A binder for this site on the DUF3168 domain-containing protein from Reyranella sp. has to cover a surface of mixed chemistry. The site is built mostly from strands, on which hydrophobic side chains lie beside carboxylates, arginines and exposed backbone. Covering the hydrophobic parts takes water away from their polar neighbours, which then need other partners.

Target sequence: MAEFVPNQLTVRERALAALEQVIRTQPVGDYGFAWDLVVRAPLRDWAYRKQRSLGIFDGRETKRDLHMVRECSLTVALEIKLVVQSSAQPSSEMNAYFGAVQRRLAEDPTLGGLVIDLVETSNDSDVEDENQRHVAGVILYTMKYRHSIKDPRRIV

Starting nanobody: QVQLQESGGGLVQAGGSLRLSCAASGSSISGYIAGWYRQAPGKEREFVAAISSRGNTNYADSVKGRFTISRDNAKNTVYLQMNSLKPEDTAVYYCAVFDWRRDFEFYWGQGTQVTVSS

Residues are numbered sequentially along each chain, not by an antibody scheme. All structures and outcomes here are computed, and none has been checked by experiment. Each variant is made from the best design so far and compared with it, and every change is in the nanobody.

The first variant, I33→R in CDR1, is predicted to bind worse. Isoleucine rests against the target's S122, D124 and L140, whereas the arginine variant has no reliable modelled placement. Although D124 offers an opposite charge, a long, charged side chain probably fits poorly beside the leucine.

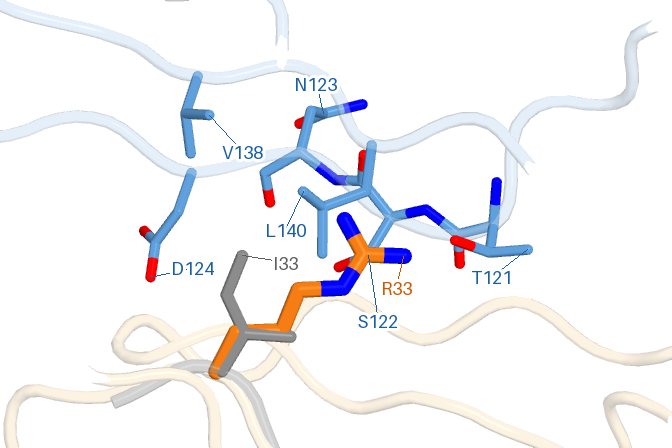
I33→R laid onto the earlier design's pose near target S122, D124 and L140, with the old side chain gray, the new one orange and target residues blue. These views use one predicted model apiece and draw its polar contacts as dashes; some don't hold up in repeat predictions, and the text doesn't count them.

With I33→L + S53→I + F98→L + W100→Y, predicted binding is worse and the docking is uncertain. In CDR2, S53 hydrogen-bonds to the target's D124, partly through a hydroxyl that isoleucine lacks. In CDR3, F98 meets target A77 and L140, while W100 spreads across D124 to D126 and A136 to V138. Smaller side chains may cover these surfaces less well, but no single change can be blamed.

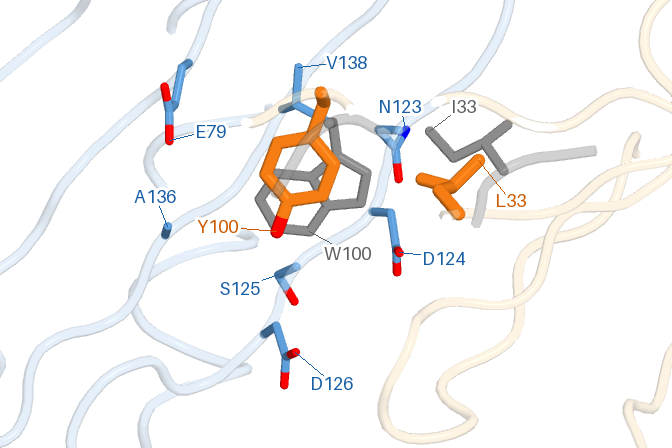
W100→Y and I33→L near target D124, S125, D126 and V138.

The CDR3 pair R101→N + F106→L is predicted to bind worse. R101 forms salt bridges with the target's D126 and E128, and F106 lies against its T75. The variant settles into no clear position, perhaps because asparagine is short and neutral, though losing the phenyl ring could also matter.

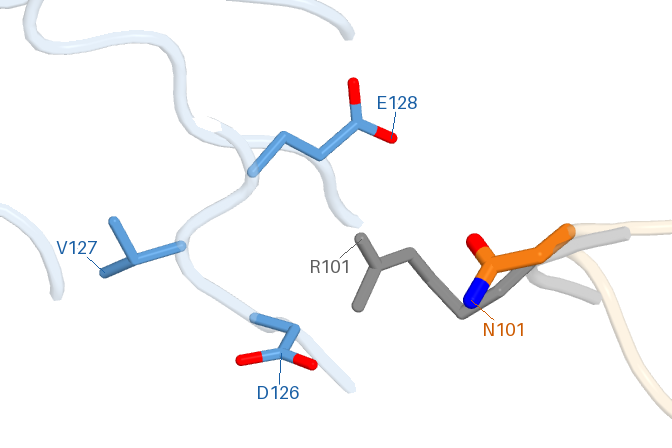
R101→N laid onto the earlier design's pose beside target D126, V127 and E128.

G31→R in CDR1 is predicted to bind better. Glycine only grazes the target's D124, while arginine reaches D126 and forms a salt bridge, a plausible source of the gain on this acidic strand. The variant becomes the best design so far.

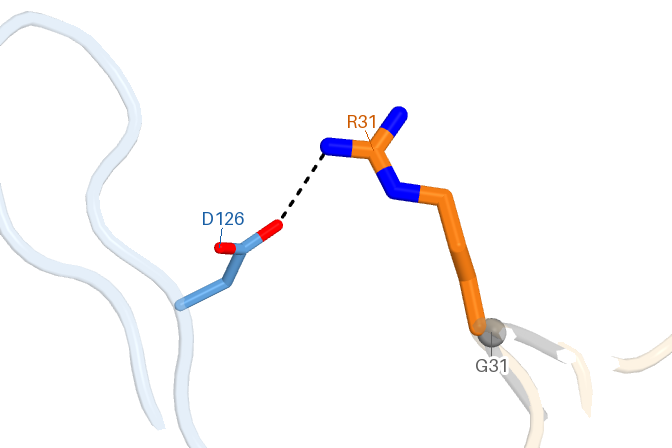
G31→R with target D126.

For R31→Q + I33→N + A50→S + N58→T, the prediction is far worse binding, with no dependable model of the complex. Glutamine gives up the new salt bridge, and asparagine makes position 33 polar. In CDR2, A50 only brushes target T121 and S122, but N58 hydrogen-bonds to the backbone of E120 and T121, which the shorter threonine may not reach. Their separate effects are unknown.

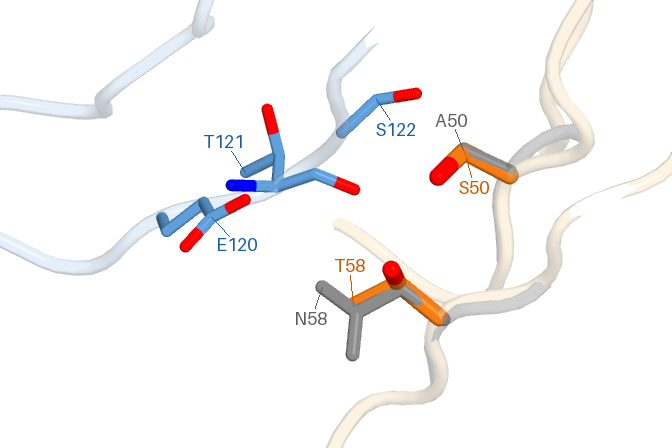
N58→T and A50→S laid onto the earlier design's pose beside target E120, T121 and S122.

R54→K in CDR2 leaves predicted binding about the same. Arginine here makes only glancing contact with the target's S91, D124 and S125, while lysine keeps the charge and hydrogen-bonds to the backbone of S125. That bond brings no evident advantage, and R54 stays.

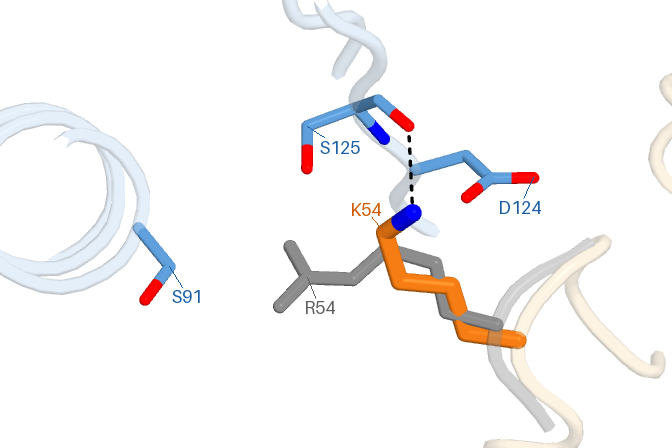
R54→K near target S91, D124 and S125.

A variant carrying S52→N, also in CDR2, is predicted to bind better. Like serine, asparagine sits against the target's D124, but its longer amide side chain also hydrogen-bonds to the backbone of N123. Elsewhere, the nanobody's F98 picks up contact with target A77. Satisfying an exposed backbone group probably helps, and N52 is carried forward.

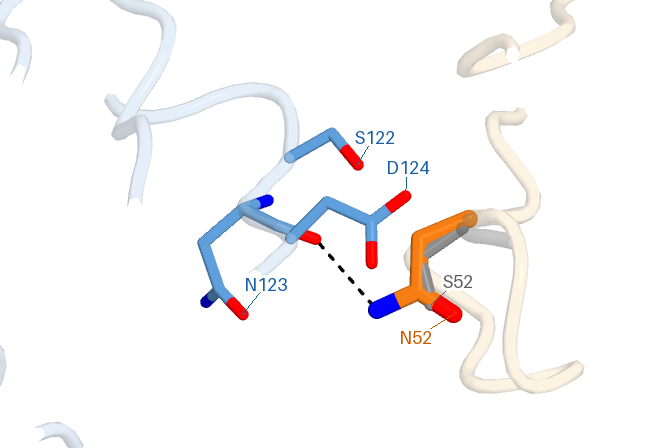
S52→N beside target S122, N123 and D124.

Next comes R54→K + F106→W, which is predicted to bind better. In this background R54 hydrogen-bonds to the backbone and side chain of target S125; lysine keeps those bonds and adds a salt bridge with D124. Tryptophan covers target T75 and L140, as phenylalanine now does. Since lysine alone made little difference earlier, the gain could come from the larger ring, from lysine's new setting beside N52, or from both. Both changes are kept.

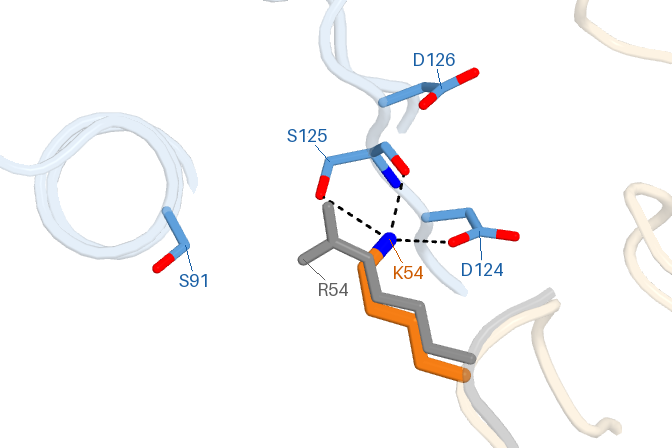
R54→K among target S91, D124, S125 and D126.

Predicted binding is better with S28→D + R31→G + Y32→F + D103→T. CDR1 positions 28 and 32 make no lasting contact with the target before or after, and CDR3 position 103 loses a faint one with target R44. Returning to glycine even removes the salt bridge with target D126, so the contacts do not explain the gain. All these changes are retained, and R31 proves dispensable in this combination.

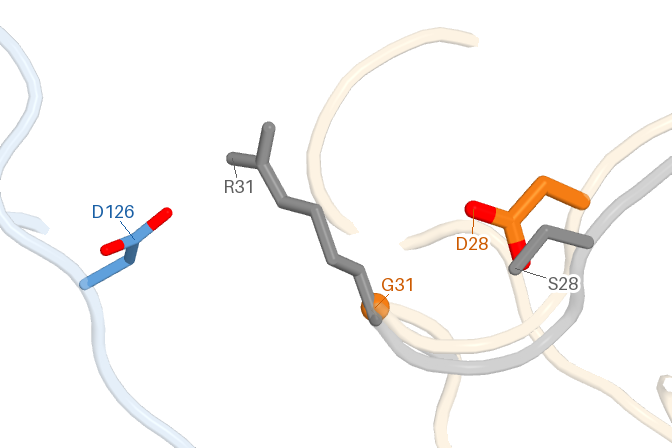
R31→G and S28→D, shown with target D126.

R101→K + E105→Q is predicted to bind about as well as the best design so far. Lysine holds the salt bridge with target D126 but loses the one with E128, and position 105 has no persistent contact either way. This suggests that a positive charge beside D126 matters more than reaching E128. Neither change is adopted.

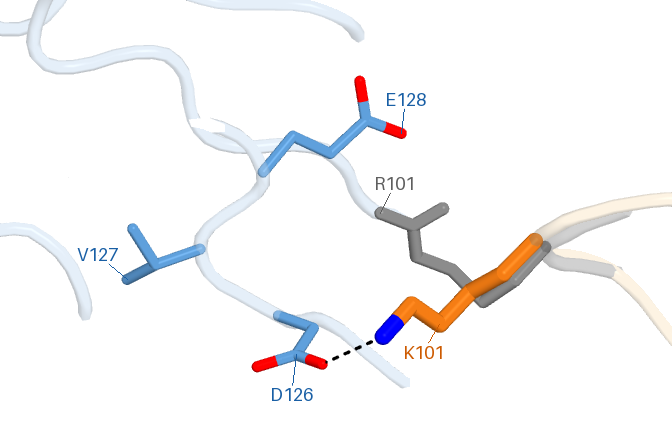
R101→K beside target D126, V127 and E128.

Far worse binding is predicted for F98→M + R101→A. Methionine replaces the rigid ring lying against target A77 and L140, and alanine removes the charge that pairs with D126 and E128. The variant cannot be placed with any certainty. Losing that charge would fit the earlier result with asparagine, although both variants carry a second change.

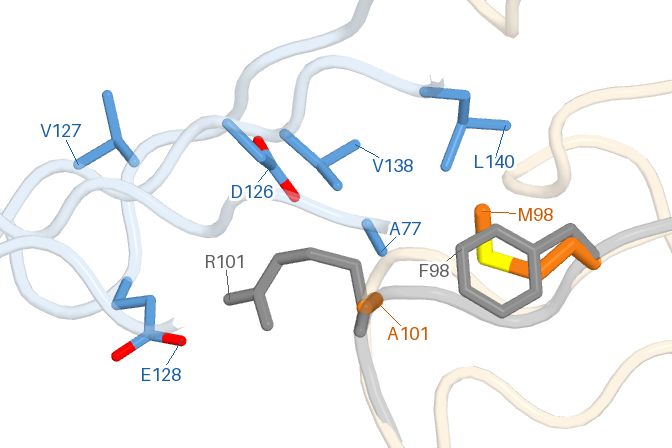
F98→M and R101→A laid onto the earlier design's pose near target A77, D126, E128 and L140.

The variant F104→R + W106→D, in CDR3, is predicted to bind better. F104 lies against the target's F57, A77 and E79; arginine gives up A77 but stays against F57 and forms a salt bridge with E79. Aspartate abandons tryptophan's contacts with target T75 and L140 for a salt bridge with R60. Framework residues E44 and R45 lose their contacts with target K144 and T62, respectively. Matching the local charges seems to outweigh the lost packing, though the two changes cannot be credited separately. Both are carried forward.

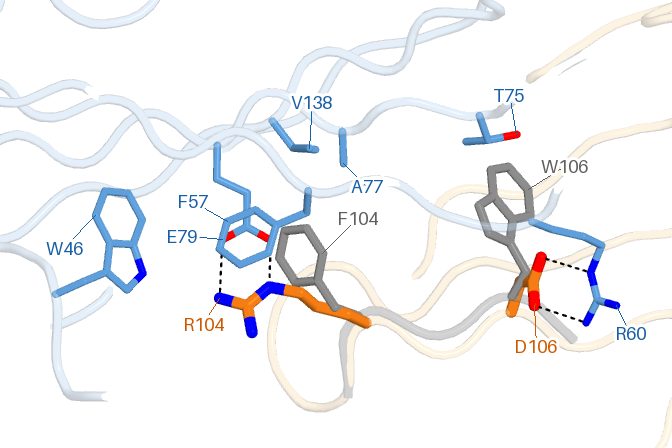
F104→R and W106→D with target F57, R60, T75 and E79.

N58→D + F98→M is predicted to bind worse. Methionine still meets the target's L140, as phenylalanine does. Aspartate, however, loses asparagine's hydrogen bonds to the backbone of target E120 and T121 and merely skims T121 to N123. A carboxylate cannot donate hydrogen bonds and may be repelled by E120, making position 58 the likelier cause, although methionine may contribute.

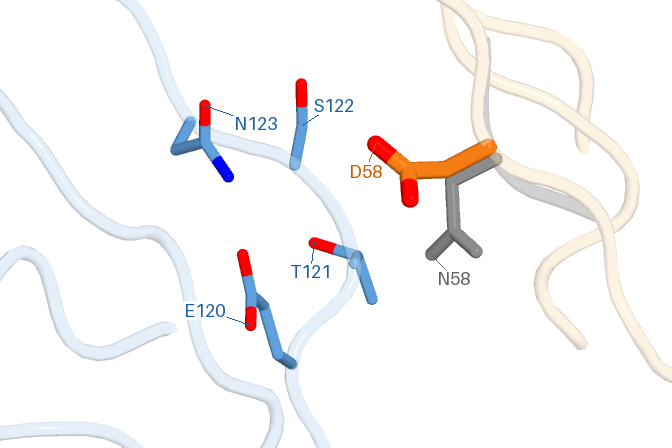
N58→D beside target E120, T121, S122 and N123.

Combining I33→L + S53→T + W100→Y + R104→T makes predicted binding far worse and leaves the docking unresolved. Leucine and threonine alter the shapes of I33 and S53, both next to the target's D124. Tyrosine replaces an indole that now hydrogen-bonds to D124 as well as covering the strands, and T104 cannot form a salt bridge with target E79. Any of these could contribute.

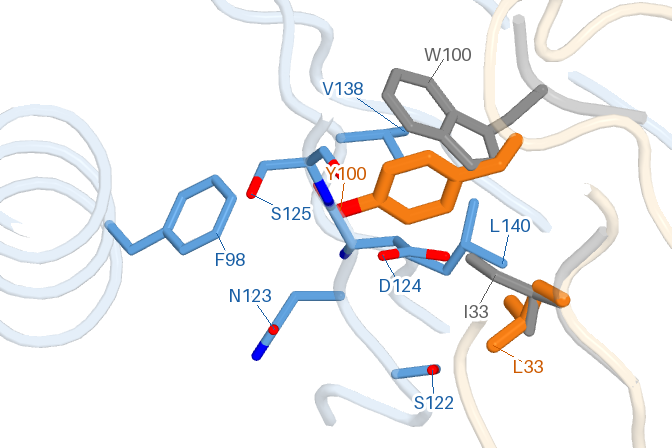
W100→Y and I33→L laid onto the earlier design's pose near target D124, S125, V138 and L140.

I33→H + W100→N is predicted to bind far worse. Histidine brings a polar ring to the spot beside target L140, and asparagine is much too small to reproduce tryptophan's coverage of D124 to D126 and A136 to V138. No trustworthy arrangement emerges, plausibly because so much hydrophobic contact is removed at once.

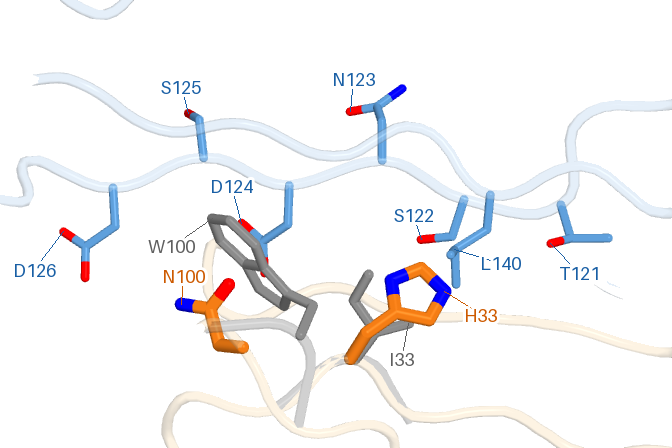
W100→N and I33→H laid onto the earlier design's pose near target S122, D124, D126 and L140.

The best design overall is the one made by F104→R + W106→D. It has a confidently modelled interface and is predicted to bind far better than the starting nanobody, from which it differs by S28→D + Y32→F + S52→N + R54→K + D103→T + F104→R + F106→D.

Final nanobody: QVQLQESGGGLVQAGGSLRLSCAASGSDISGFIAGWYRQAPGKEREFVAAINSKGNTNYADSVKGRFTISRDNAKNTVYLQMNSLKPEDTAVYYCAVFDWRRTREDYWGQGTQVTVSS

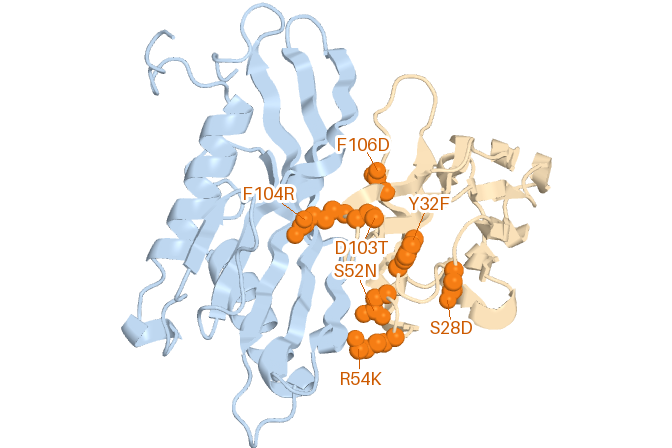
The whole final complex, with the target pale blue, the nanobody pale orange and the side chains that differ from the start as orange spheres.

The predictions favor a binder with a hydrophobic centre and well-matched polar groups around it. At the centre, I33 and F98 meet the target's L140, and W100 spans the strands carrying D124 and V138. Every variant replacing one of these is predicted to bind worse, although only I33 is changed alone. Along the target's E120 to S125, the predictions favor hydrogen-bonding side chains: asparagines at 52 and 58 for the backbone, serine at 53 for D124, and lysine at 54 for D124 and S125.

Charges appear most useful where they face a specific partner: arginine or lysine at 101 for target D126, arginine at 104 for E79, and aspartate at 106 for R60. Framework residues complete the modelled interface, with E44 at target R64, F47 at T121 and W108 at R60. The predictions argue against arginine at 33 and, less directly, against polar residues there, a smaller side chain at 100, a neutral one at 101 or a carboxylate at 58.